# Reading a nanobody interface, one mutation at a time

The target is 4-amino-4-deoxychorismate mutase from Actinomycetes; the sequence shown may be one domain of it.

Target sequence: MATTEPNRSEPEQQLAALRAELDALDEQLLDVVRRRVEVCVRIAHHKSAHGVPMMQPHRIGVVHERAARYGERHGVDREFLRRLYDLIIEETCRVEDLVMGNTPAH

The site is mostly helical. The target's Arg34, Arg35, Val37, Glu38, Val41, Arg42 and His45 form one stretch, and Glu91, Arg94, Val95, Leu98, Val99 and Asn102 another. A loop, Thr103 to Ala105, completes it. Greasy patches therefore sit among charged groups.

The binder is a nanobody, numbered sequentially along its chain.

Starting nanobody: QVQLVQSGGGLVQAGGSLRLSCAASVRVSSLNAAGWYRQAPGKQRELVADIFSSGVTLYADSGKGRFTISRDNAKNTVYLQMNRLKPEDTAVYYCHALNLSGPPELAWGQGTQVTVSS

Computed backbone of the complex, before any changes:
Amino acid sequence: MATTEPNRSEPEQQLAALRAELDALDEQLLDVVRRRVEVCVRIAHHKSAHGVPMMQPHRIGVVHERAARYGERHGVDREFLRRLYDLIIEETCRVEDLVMGNTPAH
Amino acid sequence: QVQLVQSGGGLVQAGGSLRLSCAASVRVSSLNAAGWYRQAPGKQRELVADIFSSGVTLYADSGKGRFTISRDNAKNTVYLQMNRLKPEDTAVYYCHALNLSGPPELAWGQGTQVTVSS
């Protein structure tokens, strides 16, 4: 059976379907960001319990390099990923500081 | 600003049980983490248990297998069920909550004494 010619309602349906697909991906992305932050809380507890320093500069470099290699393999812009992980790491440090540095001492 | 009001605690004999409650001024399901720390005299405050927005739980080794953290979203309350209590569990227990939905906030309850007699 031959496909029907597109019309105005069909292009609108296609755009709506693509937007729905994007919305679903955005939900996954937001959920992963939330879950990643919550893993950082668990990491902060581990660091506090075992005397591991809050700042680990070597780990920051590893995360950036991993993101850059991913972008090269999968066609995601290197500078975009660098800026993305700058924001992610900034939030990670802020959360770890909050959890480790604001525990009341008595 | 998240307000946390604790209840429960008290004196109990070794082997006994207690349930600690922590009522929040916001929906507990929206908190990134909520749970308890404890502090014994002369010791640093230590994690006891956390429950995360996802429902994932985390227990310190000292209470693993004996303590259960849970939440009741309808009552905006987090619970710590402590079973088979030992004298070593004697401490002030502090409820805490992490809220990142606005300006980042780590809130603490007022503390409640748990004393386990031998």
């Amino acid at each position: 059976m031959a496909t029907t010619e597109p019309n105005r309602s069909e292009p609108e349906q296609q755009l709506a379907a693509l937007r729905a697909e994007l919305d679903a991906l955005d939900e996954q992305l937001l959920d992963v960001v939330r879950r990643r932050v919550e893993v950082c809380v668990r990491i902060a507890h581990h660091k506090s319990a075992h005397g591991v320093p809050m700042m680990q500069p070597h780990r920051i470099g590893v995360v950036h390099e991993r993101a850059a290699r991913y972008g090269e393999r999968h066609g995601v812009d290197r500078e975009f990923l660098r800026r993305l992980y700058d924001l992610i790491i900034e939030e990670t440090c802020r959360v770890e500081d909050l959890v480790m540095g604001n525990t009341p001492a008595h | 600003q998240v307000q946390l009001v604790q209840s429960g605690g008290g004196l109990v004999q070794a082997g006994g049980s207690l349930r600690l409650s922590c009522a929040a001024s916001v929906r507990v399901s929206s908190l990134n983490a909520a749970g308890w720390y404890r502090q014994a005299p002369g010791k640093q405050r230590e994690l006891v248990a956390d429950i995360f927005s996802s429902g994932v739980t985390l227990y310190a080794d000292s209470g693993k297998g004996r303590f259960t953290i849970s939440r009741d979203n309808a009552k905006n309350t987090v619970y710590l069920q402590m079973n088979r209590l030992k004298p070593e569990d004697t401490a002030v227990y502090y409820c805490h909550a992490l809220n990142l939905s606005g300006p980042p906030e780590l809130a603490w309850g007022q503390g409640t004494q748990v004393t386990v007699s031998s």

In the starting model, CDR2 reaches Arg34, Glu38, Val41, Arg42 and His45, while CDR3 lies along Arg94, Val95, Leu98 and Asn102. Framework residues touch His45 and the loop. No laboratory measurement of binding supports what follows: structures and outcomes alike are computed.

## p.Ala34Ser

Ala34 is in CDR1 and has no steady contact with the target. What does a small hydroxyl do here?

Result: predicted affinity is essentially unchanged, and the working design stays as it is. The model cannot place Ser34 reliably, and Ala34 had no contact to lose, so a neutral outcome is unsurprising.

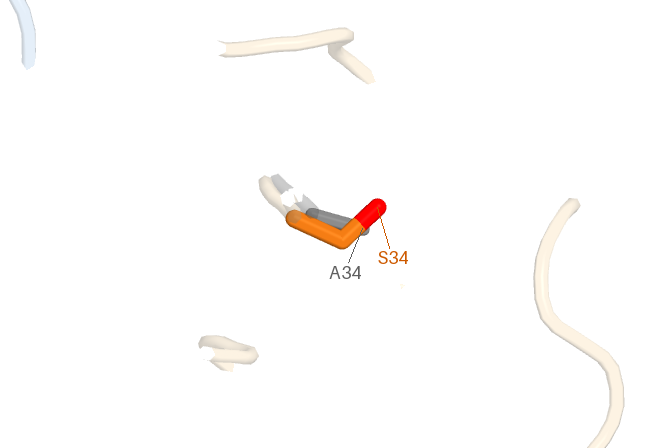
Close-up of p.Ala34Ser, old side chain gray and new one orange; no target residue is close enough to be drawn. Only one of the repeated predictions is pictured each time, with dashes for its possible hydrogen bonds; a bond that most other predictions lack is treated as absent in the text.

## p.Val56Thr

Val56, in CDR2, only grazes the target's Arg42. Does a similar-sized but more polar side chain matter?

Result: the calculation is indifferent, and Val56 stays. Thr56 has no dependable position in the model. The original contact was marginal, which probably explains why so little changes.

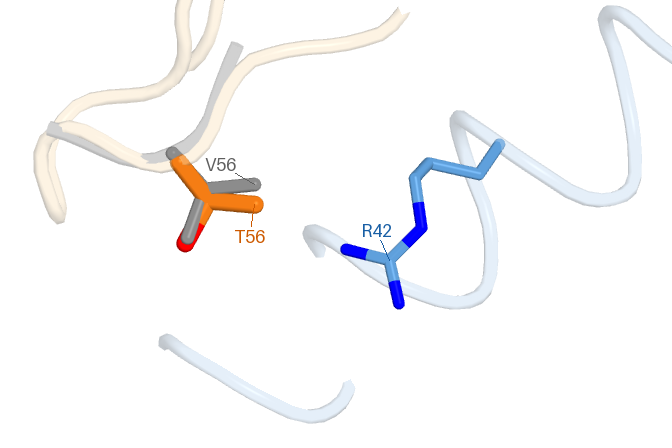
Close-up of p.Val56Thr, with the target's Arg42.

## p.Asn32Leu with p.Ser53Gly

Two mutations arrive together. Asn32 in CDR1 lies at the fringe of the target's Arg34 and Glu38; Ser53 in CDR2 hydrogen-bonds to both. What happens when one side chain becomes greasy and the other disappears?

Result: the variant is predicted to bind much more tightly and becomes the working design. Leu32 now rests against Val37 and Glu38. Gly53 keeps a hydrogen bond to Glu38 through its backbone, and neighboring Ser54 gains bonds to Glu38 from both backbone and side chain. The binder's Leu106 loses its contact with the target's Leu98. Leucine plausibly suits Val37 because both are nonpolar, but the pair cannot be split into separate credits.

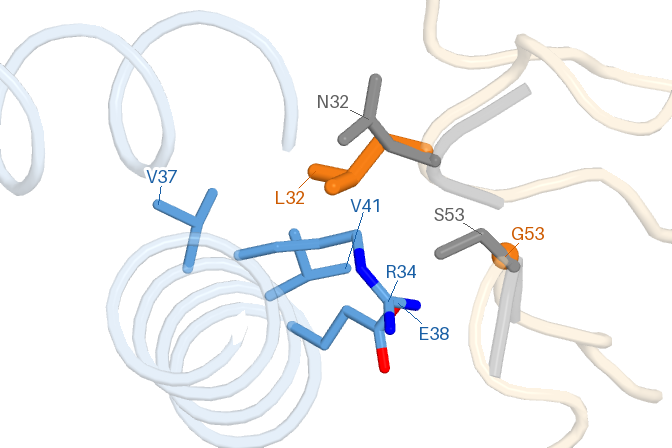
Close-up of p.Asn32Leu and p.Ser53Gly, with the target's Arg34, Val37, Glu38 and Val41.

## p.Leu32Tyr with p.Ser54Tyr

Can two large aromatic residues share the space beside Glu38?

Result: this variant is strongly disfavored by the calculation and is set aside. Neither tyrosine settles into a reliable position. Leu32's contacts with Val37 and Glu38 are lost, as are Ser54's hydrogen bonds to Glu38. Bulk may be the difficulty, though the variant does not show which tyrosine does the harm.

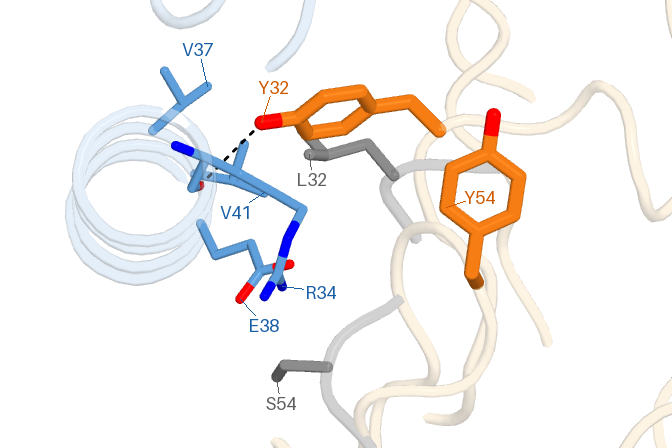
Close-up of p.Leu32Tyr and p.Ser54Tyr, with the target's Arg34, Val37, Glu38 and Val41.

## p.Ser29Glu

Ser29 sits in CDR1, away from any steady target contact. Does a negative charge make itself felt from there?

Result: predicted affinity is about the same, so Ser29 remains. Glu29 makes no steady contact either. The binder's Leu98 now meets the target's Leu98, without a visible benefit. Distance from the target is the likely reason for the neutrality.

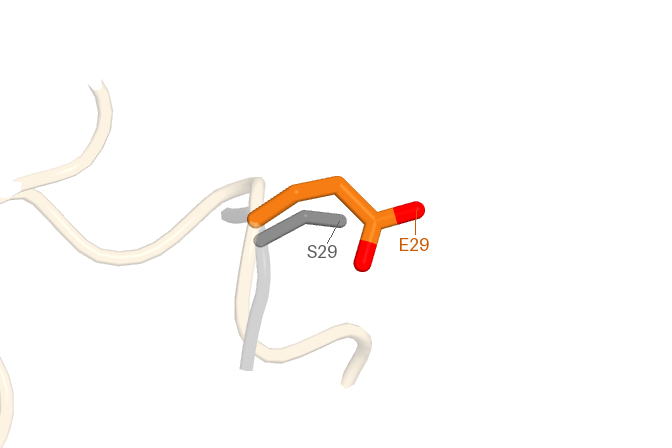
Close-up of p.Ser29Glu; no target residue is close enough to be drawn.

## p.Leu100Glu

Leu100, in CDR3, lies against the target's Val95. What if it carries a charge instead?

Result: affinity is expected to fall sharply, and the working design keeps Leu100. The contact with Val95 goes, and Glu100 finds no trustworthy position. A charged group is probably a poor partner for nonpolar valine.

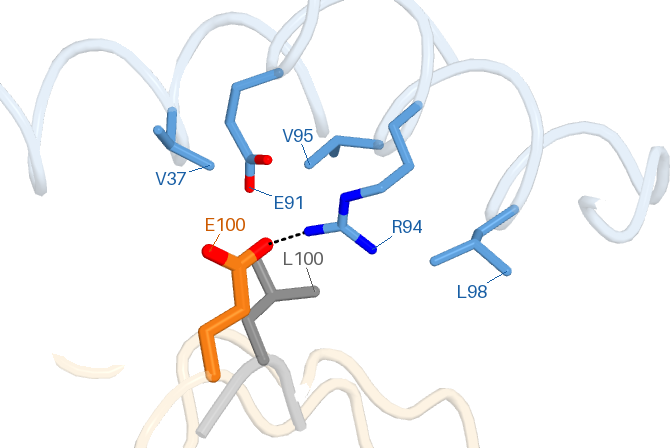
Close-up of p.Leu100Glu, with the target's Val37, Glu91, Arg94, Val95 and Leu98.

## p.Asp50Glu

Asp50 in CDR2 hydrogen-bonds to the target's His45. Does the same charge on a longer side chain serve as well?

Result: the two are predicted to be nearly equal, and Asp50 stays. Glu50 keeps the hydrogen bond and also lies against His45, while the binder's Leu98 gains contact with the target's Leu98. Retaining the acid and its bond may be what matters; the extra contacts bring no clear gain.

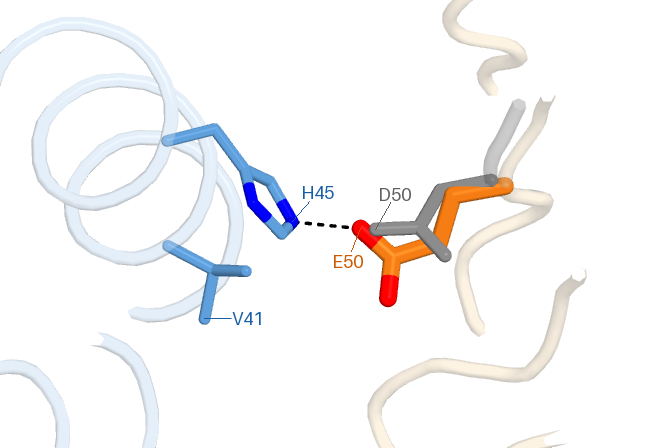
Close-up of p.Asp50Glu, with the target's Val41 and His45.

## p.Gly53Val

Gly53 now offers only backbone to Glu38. Would a greasy side chain add something?

Result: the variant is predicted to bind more weakly, and glycine is retained. Val53 touches Arg34, but the backbone hydrogen bond to Glu38 is gone. The new contact apparently does not repay that loss.

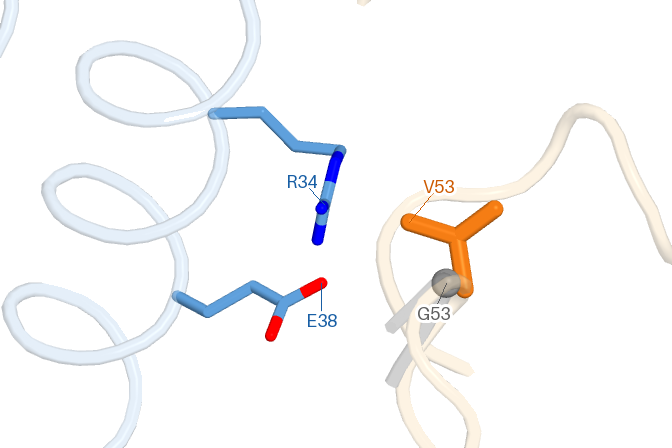
Close-up of p.Gly53Val, with the target's Arg34 and Glu38.

## p.Ser54Ile with p.Leu58Ser

Here polarity is swapped at two CDR2 positions. Ser54 hydrogen-bonds to Glu38, and Leu58 lies against Arg42 and His45. Can the exchange work?

Result: predicted affinity is far lower, so both original residues stay. Neither new side chain is placed with confidence, and the contacts of both old ones vanish. Isoleucine cannot replace serine's side-chain hydrogen bond, and serine is smaller than leucine; the share of each in the damage is unknown.

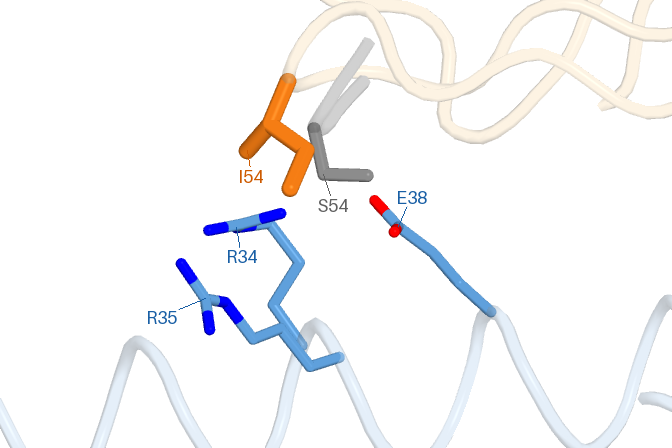
Close-up of p.Ser54Ile and p.Leu58Ser, with the target's Arg34, Arg35 and Glu38.

## p.Glu105Arg

Glu105, in CDR3, just brushes the target's Leu98, with Arg94 nearby. What follows from reversing its charge?

Result: the mutation is expected to enhance affinity, and Arg105 joins the working design. It lies against Leu98, despite having a like charge close to Arg94. The binder's Leu98 and Leu106 also gain contacts, with the target's Val41 and Leu98 respectively. Against this, Tyr37 loses its hydrogen bond to His45, and Pro104 its contact with Arg94. The longer side chain's reach to Leu98 may outweigh the repulsion.

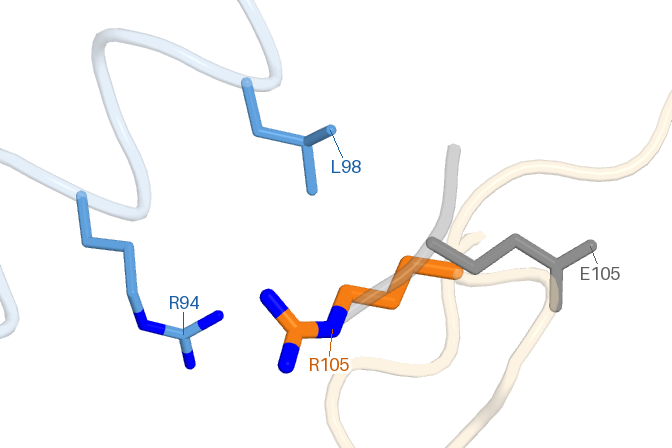
Close-up of p.Glu105Arg, with the target's Arg94 and Leu98.

## p.Gly53Pro

Position 53 returns, this time with a rigid ring. Can proline stand in for glycine?

Result: it is heavily disfavored by the calculation, and Gly53 stays. Pro53 barely meets Arg34 and Glu38, the backbone hydrogen bond to Glu38 disappears, and Leu32 loses its contact with Glu38. As with valine, losing the backbone bond is a likely part of the cost.

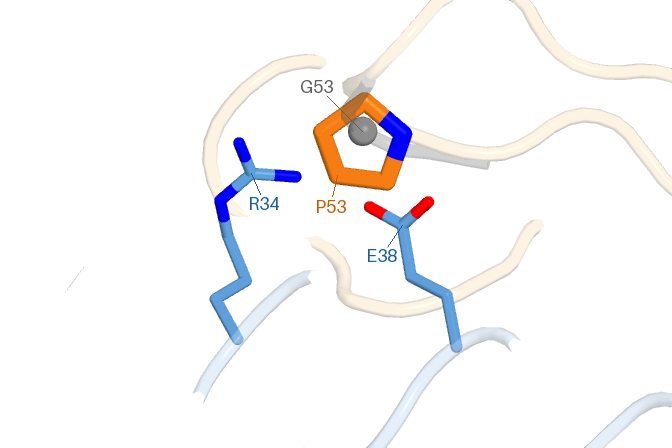
Close-up of p.Gly53Pro, with the target's Arg34 and Glu38.

## p.Leu106Glu

Leu106, in CDR3, touches the target's Leu98 and Asn102, one greasy and one polar. Which neighbor should the side chain suit?

Result: predicted affinity is higher with glutamate, which enters the working design. Glu106 still lies against Leu98 and now hydrogen-bonds to Asn102. A polar partner for a polar residue is the probable advantage.

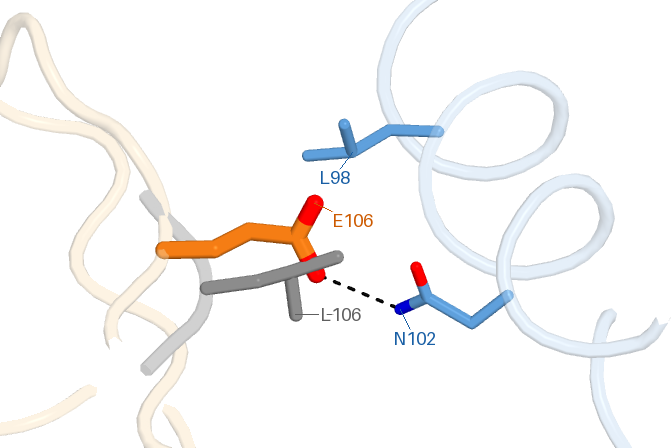
Close-up of p.Leu106Glu, with the target's Leu98 and Asn102.

## p.Leu32Tyr with p.Phe52Tyr

Tyrosine is tried at position 32 again, now beside a second one in CDR2. Phe52 lies against Glu38, Val41 and Arg42. Do the added hydroxyls help?

Result: the variant is predicted to bind much more weakly and is not kept. Yet Tyr32 retains Val37 and Glu38 and adds a hydrogen bond to Glu38's backbone, while Tyr52 keeps all of Phe52's contacts. Elsewhere, Asp61 bonds to the target's His50, and Arg105 gains contact with Leu98 as Glu106 loses it. These contacts do not explain so large a drop, nor show which tyrosine is responsible.

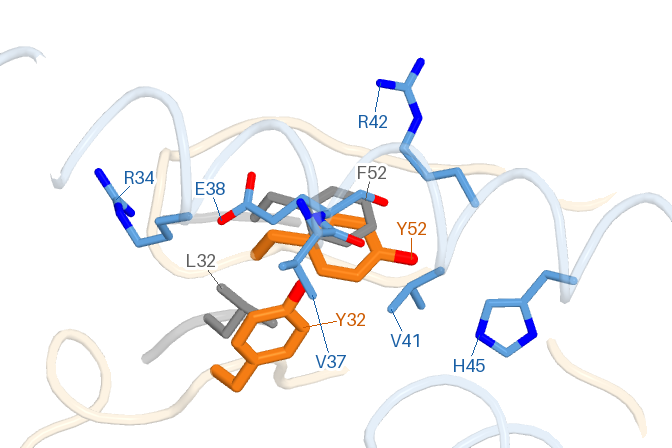
Close-up of p.Leu32Tyr and p.Phe52Tyr, with the target's Arg34, Val37, Glu38, Val41, Arg42 and His45.

## p.Leu32Thr

What does position 32 make of a smaller, more polar side chain?

Result: affinity is expected to be reduced, and Leu32 stays. Thr32 hardly reaches Val37 and Glu38, although Arg105 gains contact with Leu98. Lost nonpolar surface beside Val37 is the likely cost.

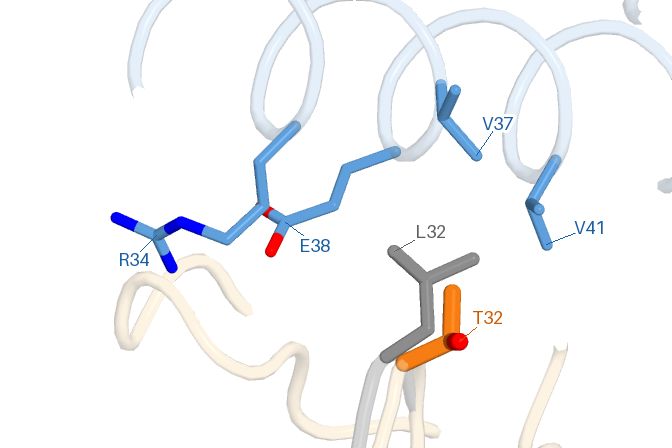
Close-up of p.Leu32Thr, with the target's Arg34, Val37, Glu38 and Val41.

## p.Val56Thr, in the current working design

Val56 now rests more firmly on Arg42. Does that change the answer for threonine?

Result: once more there is no real difference, and valine remains. Thr56 only skims Arg42, while Tyr37 gains contact with His45 and Arg105 with Leu98. The contact at position 56 seems to contribute little in either setting.

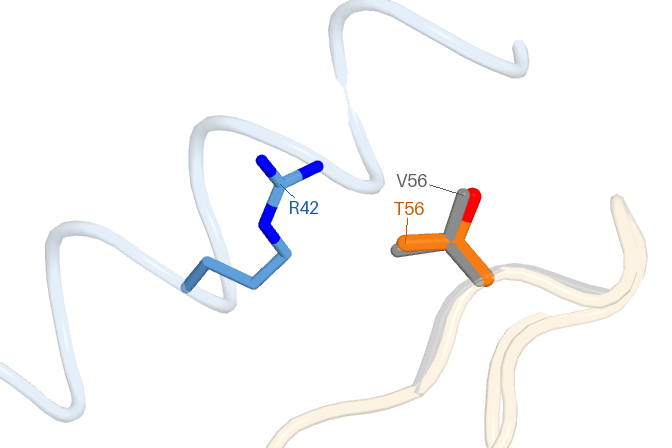
Close-up of p.Val56Thr in the current working design, with the target's Arg42.

## p.Leu32Glu

Finally, can position 32 carry a negative charge?

Result: the calculation disfavors it by a wide margin, and Leu32 is kept. Glu32 has no dependable position, and the contacts with Val37 and Glu38 are lost. An acid placed near nonpolar Val37 and acidic Glu38 is probably unwelcome to both.

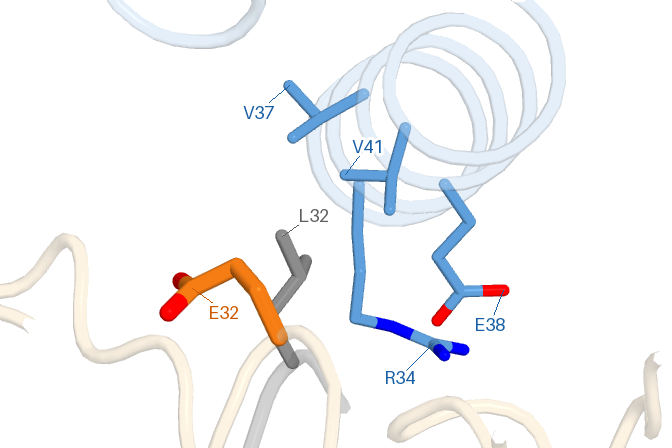
Close-up of p.Leu32Glu, with the target's Arg34, Val37, Glu38 and Val41.

## The final design

The overall best carries p.Asn32Leu, p.Ser53Gly, p.Glu105Arg and p.Leu106Glu, and is predicted to bind far more tightly than the start. Its modelled interface is only moderately confident. It includes a salt bridge from Arg105 to the target's Glu91.

Final nanobody: QVQLVQSGGGLVQAGGSLRLSCAASVRVSSLLAAGWYRQAPGKQRELVADIFGSGVTLYADSGKGRFTISRDNAKNTVYLQMNRLKPEDTAVYYCHALNLSGPPREAWGQGTQVTVSS

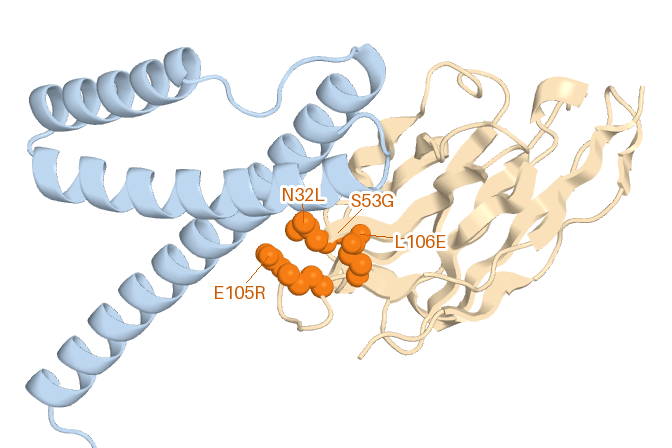
The whole final complex, target pale blue and binder pale orange, with the side chains that differ from the start as orange spheres.

## What this target wants from a binder

Beside the target's Val37 and Glu38, the predictions favor leucine at binder position 32. Threonine and glutamate each do worse there; tyrosine fails in two pairs, so its own effect is unsettled. At position 53 they favor glycine, whose backbone bonds to Glu38, over valine or proline. Glycine's advantage over the original serine is not isolated, because it arrived with Leu32.

Ser54, Phe52 and Leu58 look worth keeping for their contacts with Glu38, Val41, Arg42 and His45, but each was changed only in a pair. An acid at position 50 suits His45, whether aspartate or glutamate.

In CDR3, the predictions favor a nonpolar residue at 100 against Val95, a long basic one at 105 near Glu91 and Leu98, and glutamate at 106 beside Asn102. Acids are thus not bad everywhere: they suit His45 and Asn102, and are best avoided against Val95 or near Val37 and Glu38. Positions 29, 34 and 56 appear tolerant of the changes tried, so effort is better spent elsewhere.